Interviewer: The target is a GIY-YIG nuclease family protein from Paenibacillus, possibly just one domain of it: MFTIKDELLSMIRVAGVKVLDEQIQVENRGNPHKLTKLNGKIVVYTFSYEGQHLKIGKAGPKSAARVNSHHYDPDSSMSNLSKSILGDTDFELYALSKSTVGEWIKNNTERIDILIDYQLGIFILNFVEAYLHLKFQPKYEGYEGQRRK

The starting binder is a nanobody, numbered sequentially along its chain: QVQLQESGGGLVQAGGSLRLSCAASGNLSRRVVAGWYRQAPGKERELVASITDSGITVYADSVKGRFTISRDNAKNTVYLQMNSLKPEDTAVYYCAALVLYPSSGGFPGLVLRLYWGQGTQVTVSS

A model of the two together, with the target as the first chain:
Amino acid sequence: MFTIKDELLSMIRVAGVKVLDEQIQVENRGNPHKLTKLNGKIVVYTFSYEGQHLKIGKAGPKSAARVNSHHYDPDSSMSNLSKSILGDTDFELYALSKSTVGEWIKNNTERIDILIDYQLGIFILNFVEAYLHLKFQPKYEGYEGQRRK
Amino acid sequence: QVQLQESGGGLVQAGGSLRLSCAASGNLSRRVVAGWYRQAPGKERELVASITDSGITVYADSVKGRFTISRDNAKNTVYLQMNSLKPEDTAVYYCAALVLYPSSGGFPGLVLRLYWGQGTQVTVSS
Repeated sequence: MFTIKDELLSMIRVAGVKVLDEQIQVENRGNPHKLTKLNGKIVVYTFSYEGQHLKIGKAGPKSAARVNSHHYDPDSSMSNLSKSILGDTDFELYALSKSTVGEWIKNNTERIDILIDYQLGIFILNFVEAYLHLKFQPKYEGYEGQRRK
Repeated sequence: QVQLQESGGGLVQAGGSLRLSCAASGNLSRRVVAGWYRQAPGKERELVASITDSGITVYADSVKGRFTISRDNAKNTVYLQMNSLKPEDTAVYYCAALVLYPSSGGFPGLVLRLYWGQGTQVTVSS
């Protein structure tokens, strides 16, 4: 079984782009989710619940504080996982509210961060994000007709 | 697919008790959370109680201390014990369960689907 890191490295190299193994790091944020330290890196991240991917996002190196908070805060003006869960009838049985959804996400979802050396640049960041969208088909993104019924 | 069948509803005087049952049948997959909603005429549907497959429970404030949710995994059944019933508990009670299934359409992974029962009437007379 190839890891997601191995898949990404292989595809980047097939495209003719030089990449070192250490320039791509895959980190699980744990349970509860721990703060992300970007250390000058760019990130693509995914949230899943019981194996169903819910949301994929990306951030640049200056966005670490926002990235650690906005998906857990339904009042954030940016697109965020908290708003999506609160509006999803599939999650109504958990009785989540604006005040509880953030902690629920930290304790009940798996968050995987793909940390990418800044030197690899925006085209690699966008490629990784697109690859994860294709691979995981997240619940709150993608074609709505395939998710109905 | 999962089918949910409620039973145990009926007419009861204020102060009385009822026990609702919700039996699951069909293509039984993991039910990650199950529970009860109710809807009174002219009101929005509200969550009454839920219970996860690990036993974590949630109750609406209006029923805490009076209602108890439980599940019997061997019978694939969820129960709502309703004590000290009040006229304002009058509603149609719906069982619901969030179930994991394999993704359809050729995509890998699992998807969550919420299933509903048909509802059972509970009427509490004063």

Where do they meet?

Designer: At a patch where the target's helical residues Asp90, Glu92, Leu93 and Tyr94 lie beside a strand and loop running from Tyr49 to Gln52. The nanobody uses all three CDR loops and part of its framework. The structures are computed, and every verdict on binding is a prediction from them, with nothing measured.

Interviewer: The first round puts valine in place of the binder's Gly35, in CDR1. What happens?

Designer: It is predicted to impair binding. Gly35 only grazes the target's Leu93, and the valine variant has no reliable placement. There may be too little room for a branched side chain.

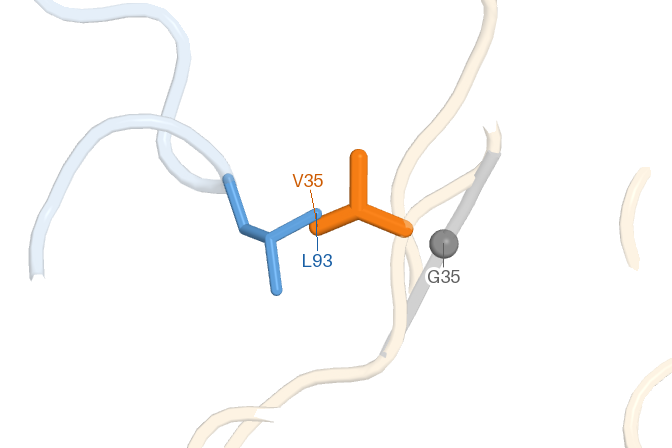
Valine replacing Gly35 near target Leu93, overlaid on the earlier pose, with the old residue gray, the new one orange and the target blue. The close-ups each come from a single predicted structure, whose polar contacts are dashed; the discussion ignores those that don't recur across predictions.

Interviewer: And isoleucine in place of Val33, also in CDR1?

Designer: The modelled interaction gets weaker. Val33 rests against the target's Leu93 and Tyr94, while isoleucine leaves the pose uncertain. Both are hydrophobic, so the extra carbon probably crowds a snug fit. The starting design remains the current lead.

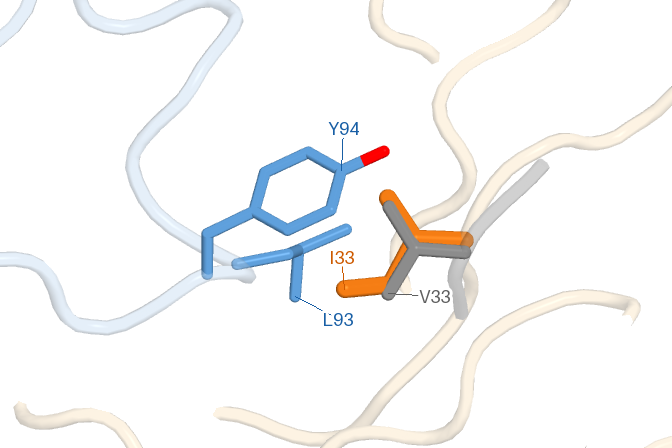
Isoleucine replacing Val33, with target Leu93 and Tyr94.

Interviewer: What about valine in place of Gly106, in CDR3?

Designer: That is predicted to improve binding, and it joins the current lead. Neither residue keeps in contact with the target, so contacts don't explain the gain. Valine might restrict a flexible loop.

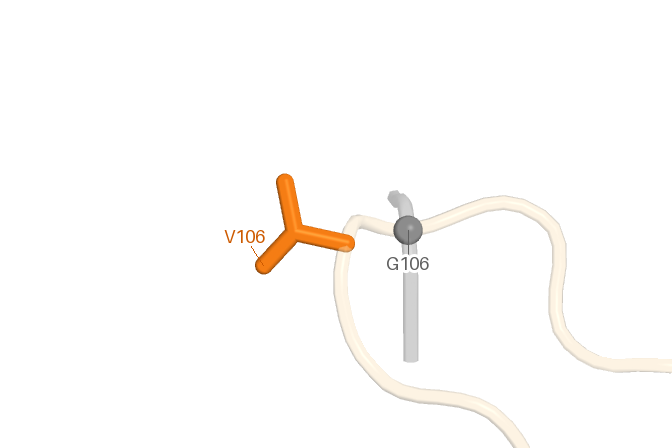
Valine replacing Gly106, with no target residue close enough to draw.

Interviewer: Asparagine in place of Arg113, further along CDR3?

Designer: The modelled interaction gets stronger, so this is carried forward too. The replacement removes a positive charge, but neither side chain engages the target consistently, and the cause is unclear.

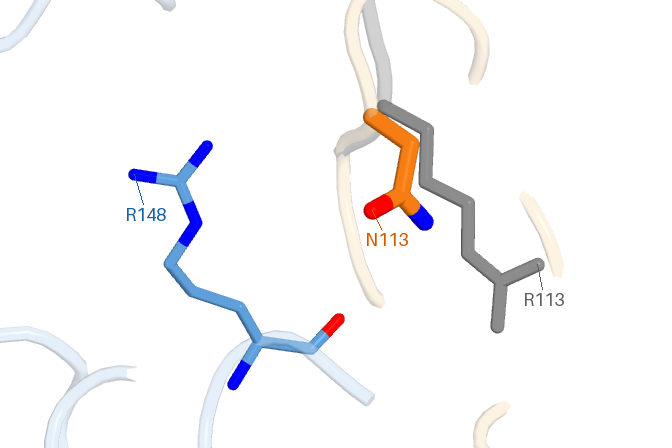
Asparagine replacing Arg113, with target Arg148.

Interviewer: How does glutamate fare in place of Gly109, in the same loop?

Designer: It is predicted to be very harmful. Gly109 has no lasting contact with the target, yet the variant cannot be placed with confidence. The loop may need glycine's flexibility, or tolerate a charge poorly here.

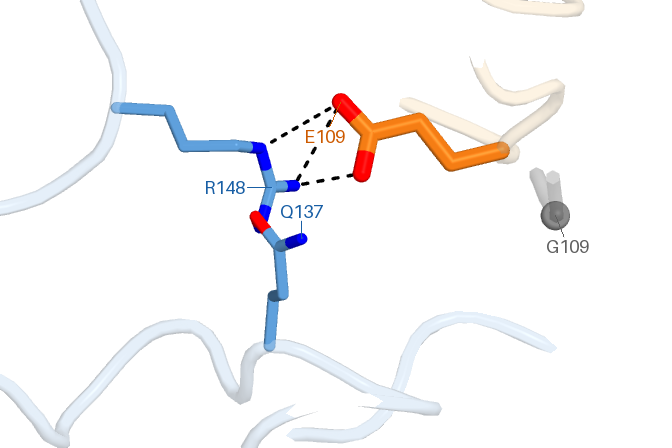
Glutamate replacing Gly109, with target Gln137 and Arg148.

Interviewer: Next is phenylalanine in place of Leu98, in CDR3.

Designer: Predicted binding is greatly impaired. Leu98 lies against the target's Asp90, and with phenylalanine no dependable pose emerges. A rigid ring may be too bulky beside that helix.

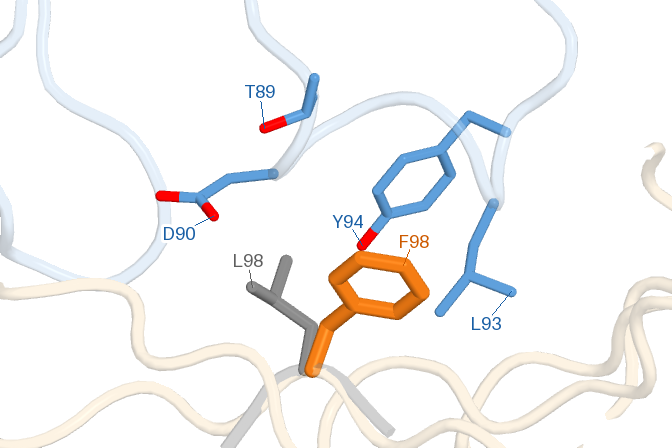
Phenylalanine replacing Leu98, overlaid on the earlier pose, with target Thr89, Asp90, Leu93 and Tyr94.

Interviewer: Threonine in place of Val32, in CDR1?

Designer: The modelled interaction gets much weaker. Val32 leans on the target's Glu50, whereas the threonine variant has no trustworthy pose. The two are nearly the same shape, which suggests that a hydroxyl is unwelcome where a methyl group sat.

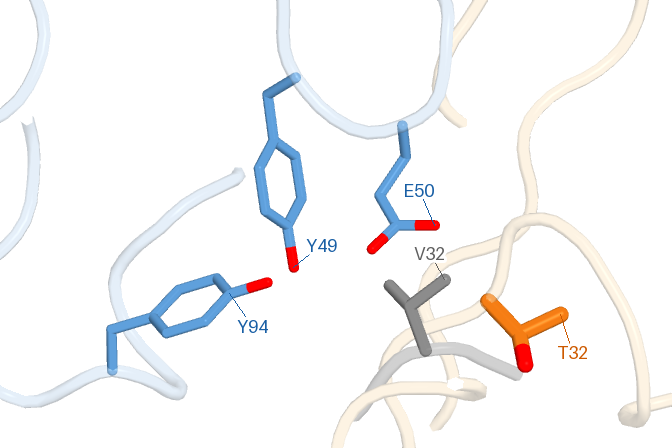
Threonine replacing Val32, with target Tyr49, Glu50 and Tyr94.

Interviewer: And asparagine in place of Arg30, also in CDR1?

Designer: This is predicted to impair binding severely. Arg30 forms a salt bridge with the target's Glu50. Asparagine, shorter and neutral, cannot make that pairing, which may be why the binder's position becomes uncertain.

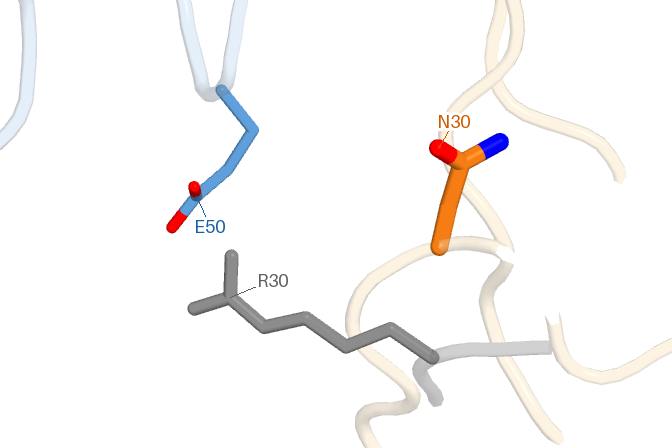
Asparagine replacing Arg30, overlaid on the earlier pose, with target Glu50.

Interviewer: What does histidine do in place of Leu100, in CDR3?

Designer: It is predicted to be very harmful. In the current lead, Leu100 just brushes the target's Glu50, and histidine yields no convincing complex. Its mostly uncharged ring may suit that carboxylate poorly. The lead still carries only Val106 and Asn113 as changes.

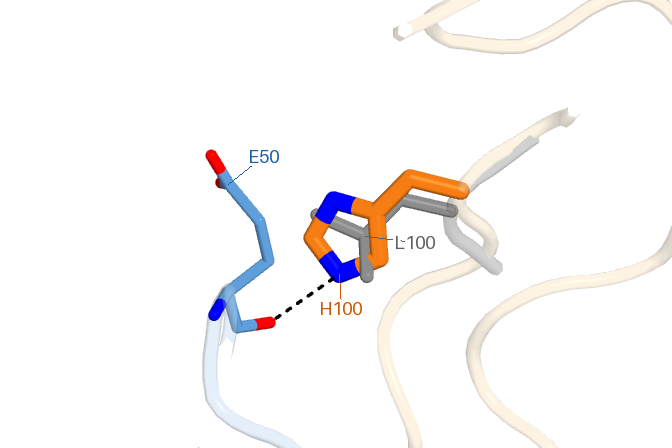
Histidine replacing Leu100, with target Glu50.

Interviewer: And arginine in place of Leu100?

Designer: Arginine is predicted to improve binding and enters the current lead. Where leucine made glancing contact, it lies along the target's Glu50 and forms a salt bridge with it. The binder's Leu112 loses a backbone hydrogen bond to the target's Gln52, but the new pairing apparently outweighs that. Reach and a dependable positive charge would explain the difference from histidine.

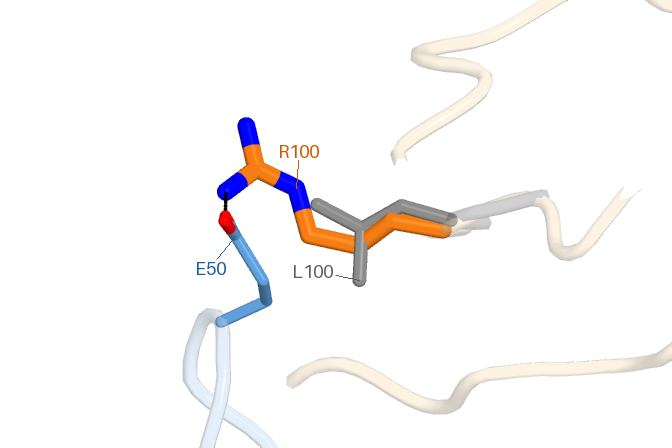
Arginine replacing Leu100, with target Glu50.

Interviewer: Back in CDR1, glutamate in place of Val33?

Designer: The modelled interaction weakens sharply. Valine's fit against the target's Leu93 and Tyr94 gives way to an unreliable pose. Glutamate would bring a charge onto a hydrophobic surface and, like isoleucine, is larger than valine.

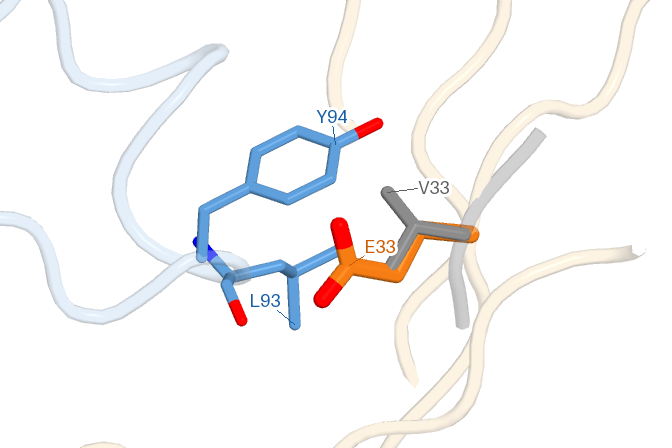
Glutamate replacing Val33, overlaid on the earlier pose, with target Leu93 and Tyr94.

Interviewer: Tyrosine in place of Leu98?

Designer: It is predicted to impair binding greatly. Leucine sits against the target's Asp90, but the tyrosine variant finds no clear seat. Together with phenylalanine, this suggests that aromatic rings fit badly here, with or without a hydroxyl.

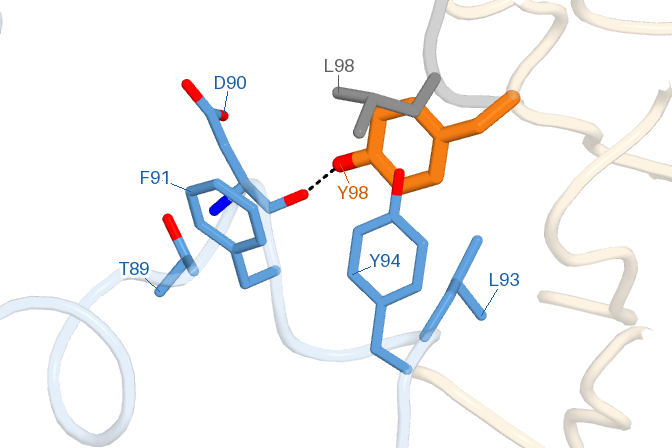
Tyrosine replacing Leu98, with target Thr89, Asp90, Phe91, Leu93 and Tyr94.

Interviewer: What about tyrosine in place of Leu110, in CDR3?

Designer: That is predicted to be helpful, and it is kept. Both residues rest on the target's Gly51, while the binder's Thr52 loses contact with the target's Tyr94. A flat ring may cover the exposed glycine backbone better, though the contacts alone don't settle it.

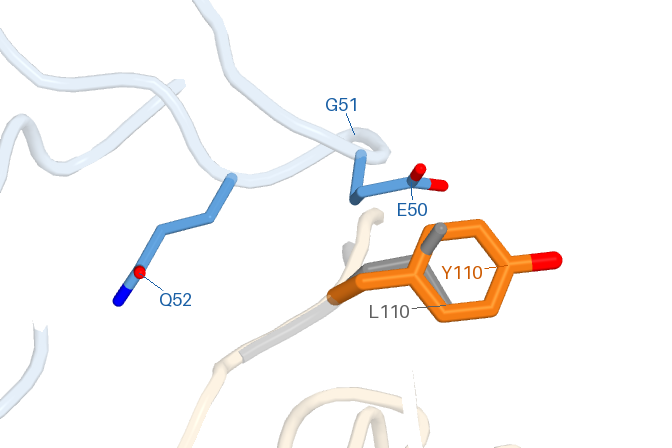
Tyrosine replacing Leu110, with target Glu50, Gly51 and Gln52.

Interviewer: How does glutamate in place of Gly109 do in this newer lead?

Designer: The modelled interaction gets weaker, though less drastically than before. Gly109 now skims the target's Gly51, and glutamate holds no contact. The binder's Thr52 and Phe107 gain contacts with the target's Tyr94 and Lys135 respectively, evidently without compensating. Glycine stays.

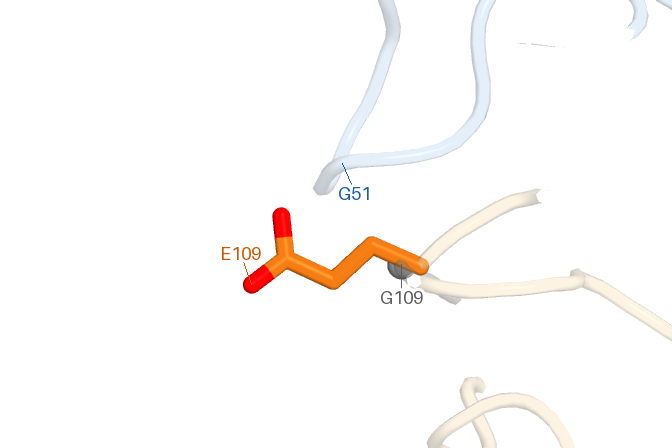
Glutamate replacing Gly109, with target Gly51.

Interviewer: Isoleucine in place of Val58, in CDR2?

Designer: It is predicted to be harmless, with no real gain. Valine lightly touches the target's Tyr94 and Ala95. Isoleucine settles against Tyr94, and the binder's Leu114 gains contact with the target's Leu93. Added contact need not mean better predicted binding, and the current lead keeps valine.

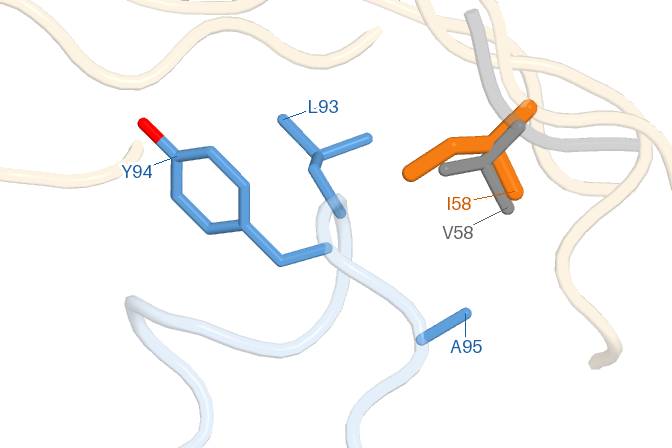
Isoleucine replacing Val58, with target Leu93, Tyr94 and Ala95.

Interviewer: And isoleucine in place of Val32?

Designer: The modelled interaction is essentially unchanged, so it is not adopted. Isoleucine keeps valine's contact with the target's Glu50 and also reaches Tyr49. Set beside threonine, it suggests that staying nonpolar matters more here than exact size.

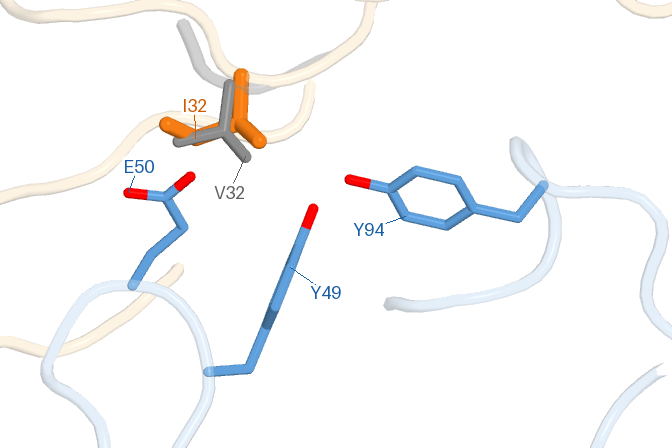
Isoleucine replacing Val32, with target Tyr49, Glu50 and Tyr94.

Interviewer: Glycine in place of Arg30?

Designer: It is predicted to impair binding, so arginine stays. The salt bridge to the target's Glu50 disappears, and the binder's Leu112 also loses touch with Glu50, although its Thr52 regains the target's Tyr94. The setback is smaller than with asparagine, perhaps because Arg100 now also pairs with Glu50.

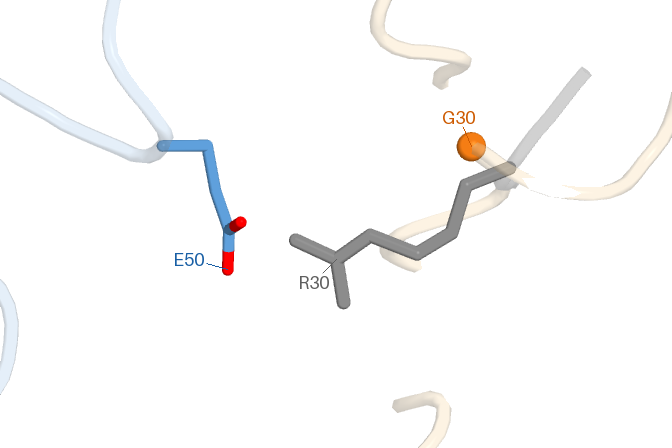
Glycine replacing Arg30, with target Glu50.

Interviewer: Which design comes out best overall?

Designer: The one carrying Arg100, Val106, Tyr110 and Asn113, all in CDR3. Its interface is modelled with confidence, and it is predicted to bind far better than the start: QVQLQESGGGLVQAGGSLRLSCAASGNLSRRVVAGWYRQAPGKERELVASITDSGITVYADSVKGRFTISRDNAKNTVYLQMNSLKPEDTAVYYCAALVRYPSSGVFPGYVLNLYWGQGTQVTVSS

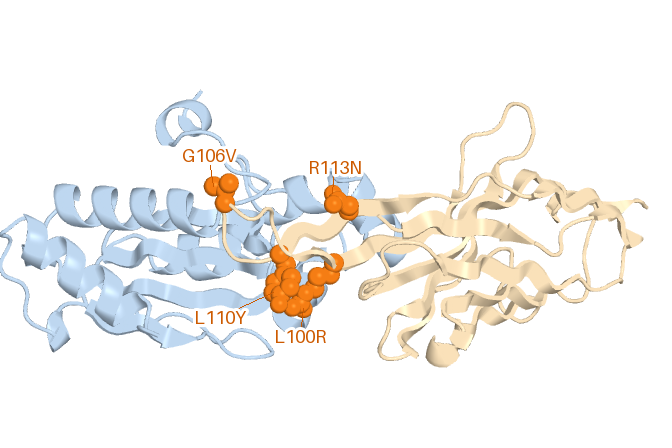
The final complex, with the target pale blue, the binder pale orange and the changed side chains as orange spheres.

Interviewer: So what does this target want from a binder?

Designer: The predictions favor long, positive side chains at the target's Glu50, supplied by the binder's Arg30 and Arg100. They also favor close nonpolar cover of the target's Leu93, from the binder's Val33, Tyr37, Leu47 and Ala96, with Val33 reaching the target's Tyr94 too. The binder's Tyr37 and Ser50 hydrogen-bond to the Leu93 backbone, and its Arg45 pairs with the target's Glu92, though these bonds are not probed by any replacement.

Elsewhere on the binder, the predictions prefer valine or isoleucine at 32, leucine at 98 against the target's Asp90, and tyrosine at 110 over the target's Gly51. Val106 and Asn113 are favored for reasons the contacts leave open. They argue against enlarging Gly35 or Val33, rings at 98, threonine at 32, histidine at 100, glutamate at 33 or 109, and giving up Arg30.